Q: What is the target, and where does the binder sit?

A: It is adenylate cyclase from Vibrio, possibly just one domain of it. The site is a helical surface with adjoining loops, where hydrophobic side chains lie near acidic ones.

Q: The target sequence is: MYDEHLELQHILLEIKAERWHAIERFLFPYYCYRHRLVSRHGKPDWNLAREQLPRSSKITHRKQSVIEPLVPELSVIGLLKGFWKDNENITLEQLERLLATWLEYVVISKEELKALKQAGLEKSMPSEWYQTDQPTIGARFDKVEIKINR

The starting design, a 75-residue minibinder, is: MKTPRQEEQERLFKEVRRVVWNLLLNGAAAAAESEAALRDIRERAARAFGGADPAEEAAFKQLFGIVRRRLDRVQ

The predicted pose of the binder on its target:
Amino acid sequence: MYDEHLELQHILLEIKAERWHAIERFLFPYYCYRHRLVSRHGKPDWNLAREQLPRSSKITHRKQSVIEPLVPELSVIGLLKGFWKDNENITLEQLERLLATWLEYVVISKEELKALKQAGLEKSMPSEWYQTDQPTIGARFDKVEIKINR
Amino acid sequence: MKTPRQEEQERLFKEVRRVVWNLLLNGAAAAAESEAALRDIRERAARAFGGADPAEEAAFKQLFGIVRRRLDRVQ
């Protein structure tokens, strides 16, 4: 997809310029292009994403739900930054693979988002995630017992 | 100002982290290359750390152990 490729190149440009704060705004649009969560005009579509993404078993009303990454976007950016520092380069293919592994979104309730916040997990993975040999993208959700219907 | 030994210690940490990234991106396909890398790293670390800085040596051993276990799982 042309828009997917362009968005990935925007992210790569920001990485190479070391503009880590600027990457966040490209992540969800990139995900939408990659997963075809786009309107008839080809733009990222939040309503379509809310309808089609995997959802929590506790969702009862659409208005009481939010789209939430499994790994906080700041943590995904941290992984990209770590890769950049350790390898002193990054290719478009490597970036695509890292995002394919770590950038994932689902629909949860506002109560579940509040539970993440109360557990100190709104913007970071659990502390043990950074020290384990088996890190999973679902670690925050497991910690506060958020179940996603597949 | 860093000594040559301190520079080697920093290189070894970075090289171990590169093995982590390679395993993350390539999985089992990276296993042979990663085995060779960890063997080289272990030999060099024996000289570079040598007990002079127990905190730094402990941190390195912890990271190396995590990577060693991760490599074993993909094989």

How do they meet?

A: The binder's first helix lies against the target's Leu79 to Trp102 region, and its third reaches the target loop around Asp133. All structures and outcomes here are computed predictions, and real binding may differ.

Q: The binder's Lys14 touches target Asp86 and forms a salt bridge with Glu88. What does K14Q do?

A: The mutant ranks far lower, and the calculation cannot place it reliably. Removing a positive charge beside these acidic residues is the likely cause.

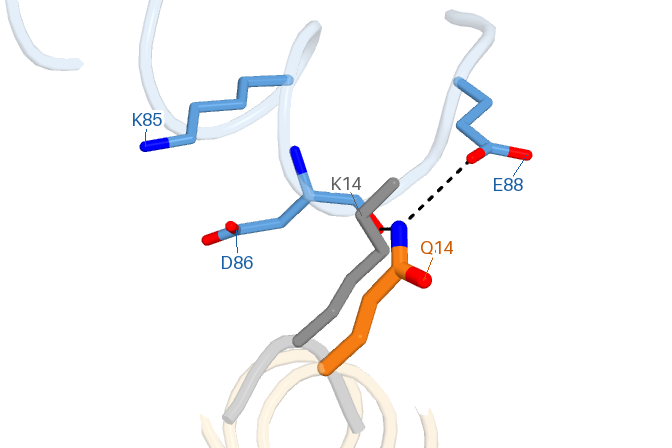
K14Q near target Lys85, Asp86 and Glu88, with the old side chain gray, the new one orange and target residues blue. These views use one predicted model apiece and draw its polar contacts as dashes; the description keeps to bonds found in a majority of the models.

Q: Ile66, in the binder's third helix, rests against target Asp133. How does I66V fare?

A: It ranks about the same, so the baseline, the best design so far, stays. Valine still reaches Asp133, suggesting that the extra carbon matters little. Elsewhere, binder Arg18 gains a salt bridge to target Glu88.

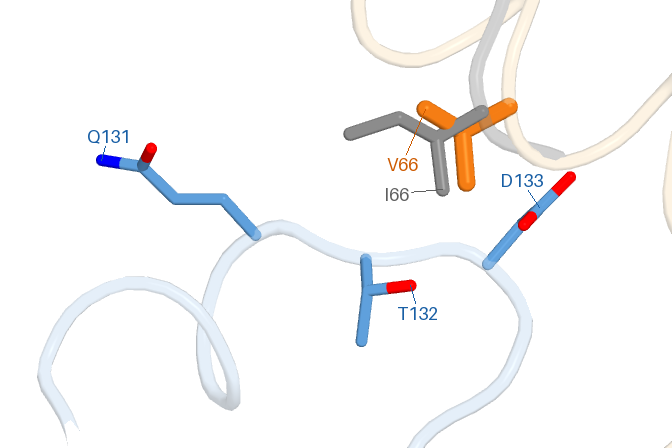
I66V beside target Gln131, Thr132 and Asp133.

Q: And K14R, at the lysine by target Asp86 and Glu88?

A: The ranking is essentially unchanged, and lysine stays. Arginine touches Asp86 but lacks the Glu88 salt bridge, so positive charge here may matter more than that particular pairing.

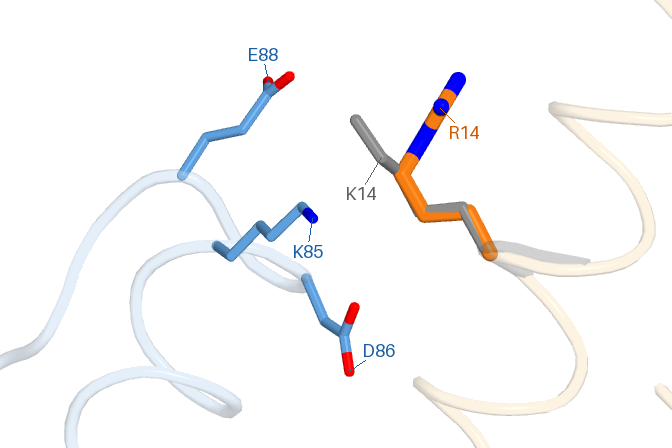
K14R near target Lys85, Asp86 and Glu88.

Q: Leu24, in the binder's first helix, lies against target Trp102. What about L24Q?

A: This mutant ranks better and becomes the baseline. Glutamine keeps the Trp102 contact. Its polar tip may suit a partly exposed spot, though the contacts do not explain the gain.

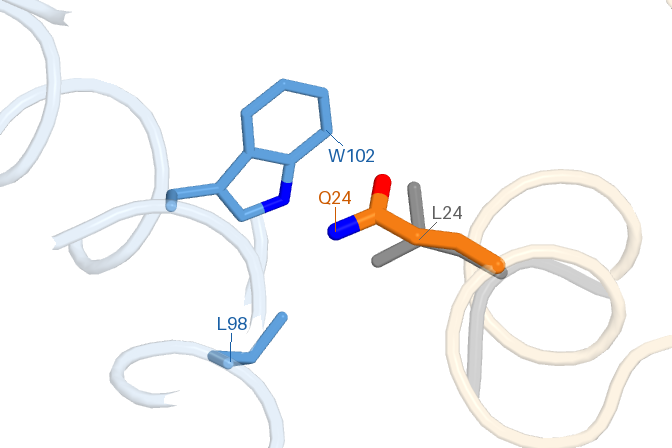
L24Q with target Leu98 and Trp102.

Q: The binder's Arg73, in the third helix, forms a salt bridge with target Asp133 and touches Gln134. What follows from R73Y?

A: It is strongly disfavored by the calculation, which finds no dependable binding arrangement. Tyrosine probably cannot replace the charge pairing with Asp133.

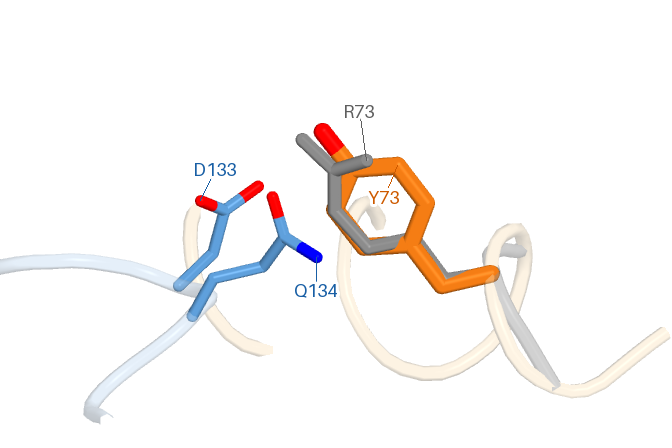
R73Y laid onto the earlier design's pose, beside target Asp133 and Gln134.

Q: Ala59, also in the binder's third helix, has no lasting contact with the target. How does A59K do?

A: It ranks higher and joins L24Q in the baseline. Lysine makes no lasting contact either. Longer-range attraction to the acidic site is one possible reason.

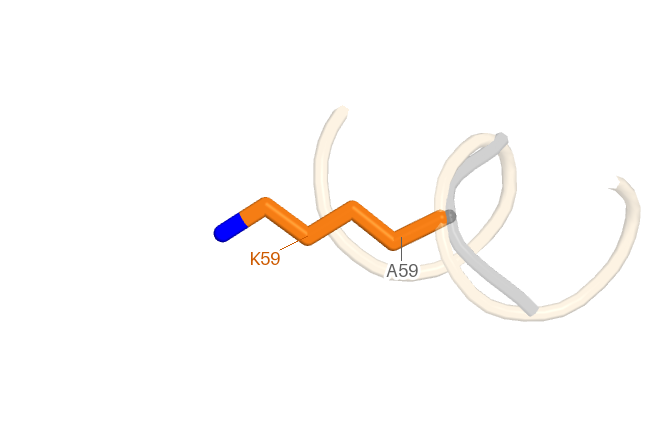
A59K, with no target residue close enough to draw.

Q: Ala32, in the binder's second helix, likewise has no regular partner on the target. What about A32E?

A: The ranking hardly moves, and alanine stays. Glutamate also remains clear of the target, which may be why it is tolerated.

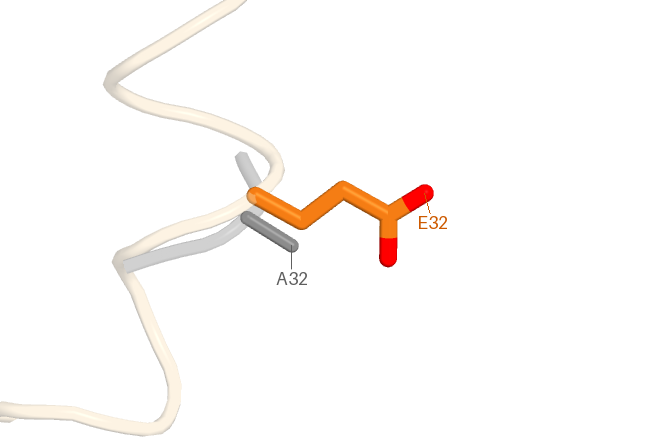
A32E, with no target residue near enough to show.

Q: In the baseline, third-helix Gln62 hydrogen-bonds to target Gln131. What does Q62A do?

A: It ranks level with the baseline and is not kept. Alanine loses the contact, so that bond seems to contribute little.

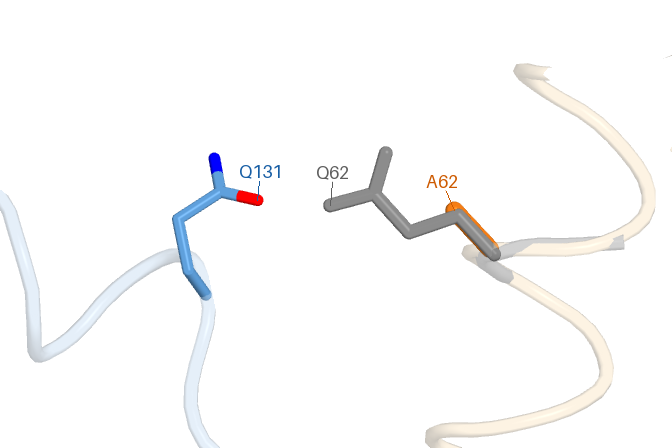
Q62A near target Gln131.

Q: The binder's first-helix Arg17 lies against target Asp86 in a salt bridge. And R17Q?

A: The mutant ranks far worse, and its position on the target becomes uncertain. Glutamine can hydrogen-bond, but Asp86 appears to need a charged partner here.

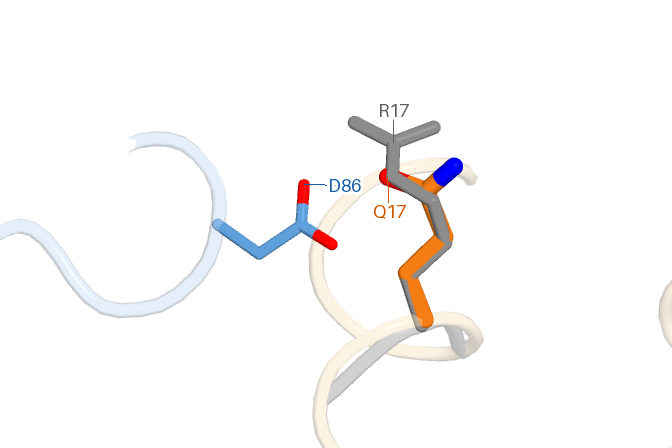
R17Q laid onto the earlier design's pose, next to target Asp86.

Q: Next door, the binder's Arg18 hydrogen-bonds to the backbone of target Asp86. What happens with R18E?

A: It is predicted to diminish binding sharply. The binder adopts a different pose, with Glu18 forming a salt bridge to target Arg25. Glutamate cannot donate the original hydrogen bond, and the acidic patch probably repels it.

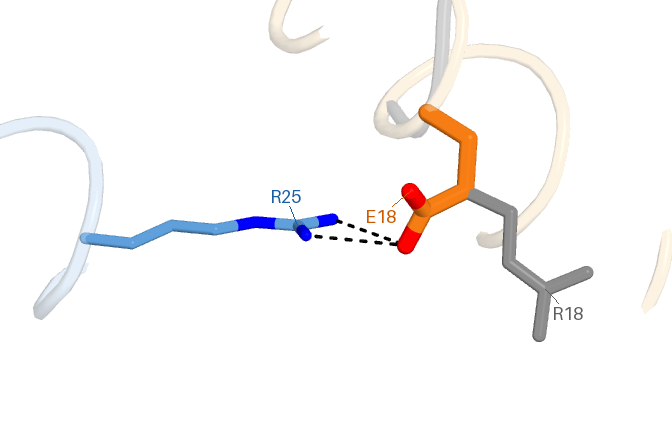
R18E near target Arg25, with the old binder laid onto the new pose.

Q: The binder's Arg69, in the third helix, rests on target Asp133 and forms a salt bridge with it. How does R69I fare?

A: It ranks much lower. Isoleucine still touches Asp133, but the salt bridge is gone, suggesting that nonpolar contact is a poor substitute.

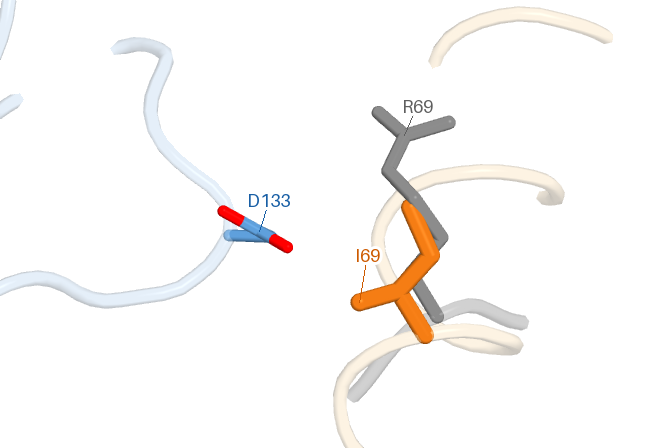
R69I beside target Asp133.

Q: And R69L, replacing that same partner of Asp133?

A: This ranks worse too, though less severely. Leucine also keeps the contact without the salt bridge. It suits helices better than β-branched isoleucine does, which might explain the smaller loss.

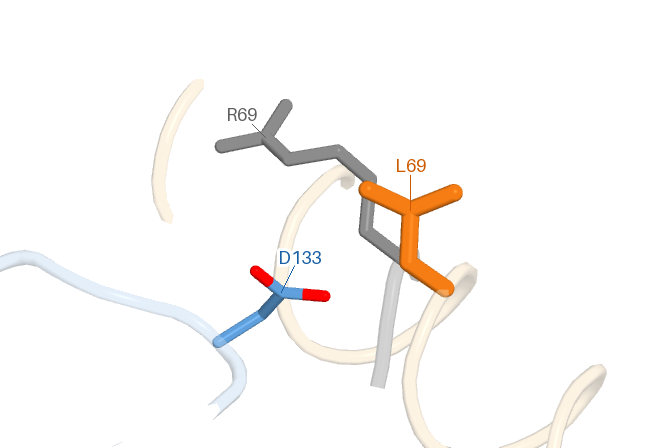
R69L beside target Asp133.

Q: Back at the binder's Lys14, by target Asp86 and Glu88, what does K14Y do?

A: The calculation heavily disfavors it and settles on no clear placement. Both neutral replacements rank far lower while arginine holds level, which points to a need for positive charge.

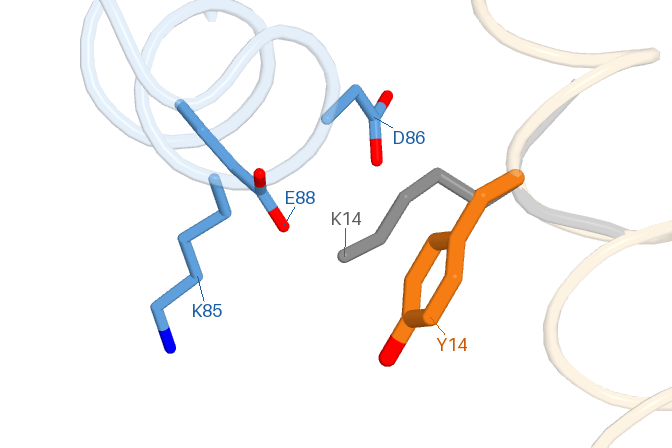
K14Y laid onto the earlier design's pose, near target Lys85, Asp86 and Glu88.

Q: What about R18Y, at the binder arginine that bonds to target Asp86's backbone?

A: It ranks far below the baseline, with no trustworthy docking. Tyrosine can donate a hydrogen bond, but probably lacks the charge and flexible reach that suit this spot.

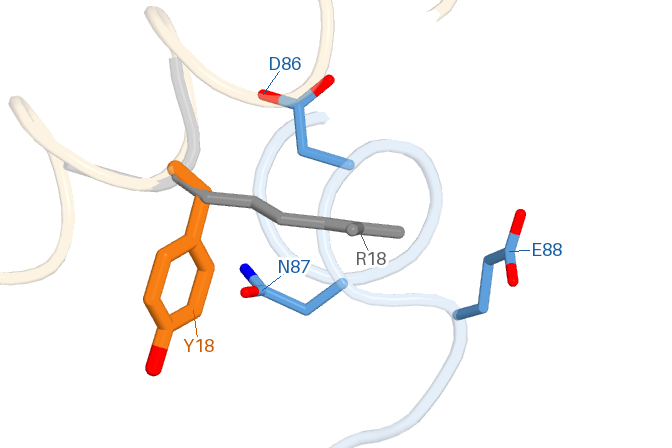
R18Y laid onto the earlier design's pose, near target Asp86, Asn87 and Glu88.

Q: And R18F, at that same backbone contact?

A: It also ranks much worse, and its placement is unresolved. Every replacement tried here gives up the positive charge, and phenylalanine has no side-chain donor either, so both features may matter.

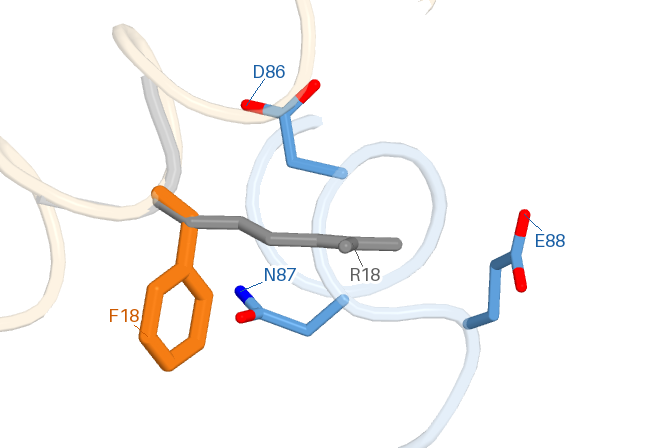
R18F laid onto the earlier design's pose, near target Asp86, Asn87 and Glu88.

Q: Val16, in the binder's first helix, makes no persistent target contact. How does V16A do?

A: It is favored by the calculation and enters the baseline alongside L24Q+A59K. Alanine makes no persistent contact either. It forms helices more readily than valine, so it may steady the helix that carries much of the interface.

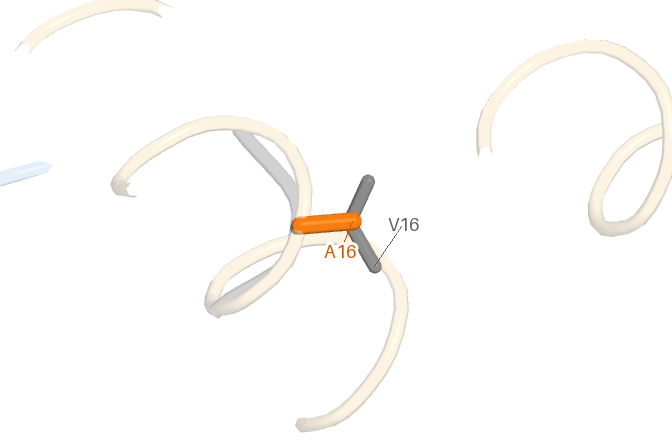
V16A, with no target residue within drawing range.

Q: In this baseline, binder Arg73 has a salt bridge to target Asp133, hydrogen-bonds to its backbone and touches Gln134. What does R73Y do here?

A: It ranks lower, though by less than before, and arginine stays. Tyrosine loses the Asp133 interactions and only grazes Gln134, while binder Arg18 gains a salt bridge to target Glu88. The improved baseline may cushion the loss.

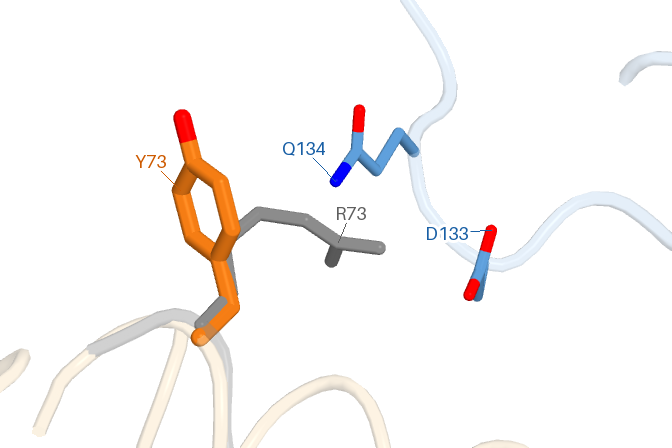
R73Y beside target Asp133 and Gln134.

Q: Which design comes out best?

A: The one carrying V16A+L24Q+A59K. It ranks far better than the start, and its interface is predicted with confidence.

Its sequence is: MKTPRQEEQERLFKEARRVVWNLQLNGAAAAAESEAALRDIRERAARAFGGADPAEEAKFKQLFGIVRRRLDRVQ

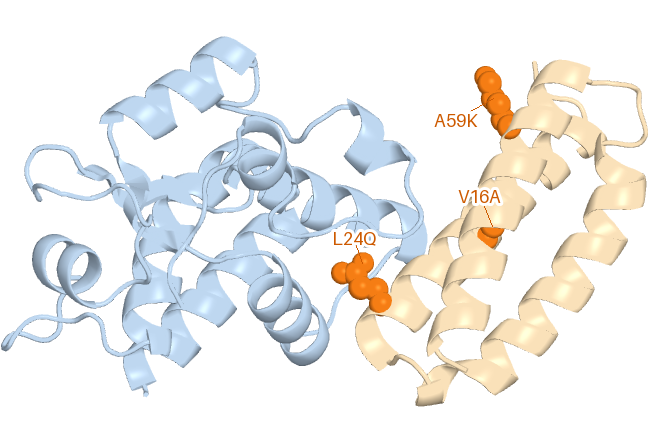
The final complex, with the target pale blue, the binder pale orange and side chains that differ from the start as orange spheres.

Q: What does this target want from a binder?

A: The predictions favor positive side chains facing its acidic patches. For target Asp86 and Glu88, that means lysine or arginine at binder position 14 and arginines at 17 and 18. For target Asp133, it means arginines at 69 and 73.

The binder's Trp21 and Leu25 cover the hydrophobic surface around target Phe83 and Leu98. Trp21 also hydrogen-bonds to target Asp86, and binder Asn26 to target Arg97. These binder residues are never substituted, so their importance is inferred from contacts alone.

The calculation prefers glutamine to leucine at binder position 24, against target Trp102, and favors Ala16 and Lys59 away from direct contact. Positions 32, 62 and 66 tolerate the substitutions tried. Above all, the predictions argue against trading the interface's key positive charges for neutral, aromatic or acidic side chains, even when the replacement still touches the target.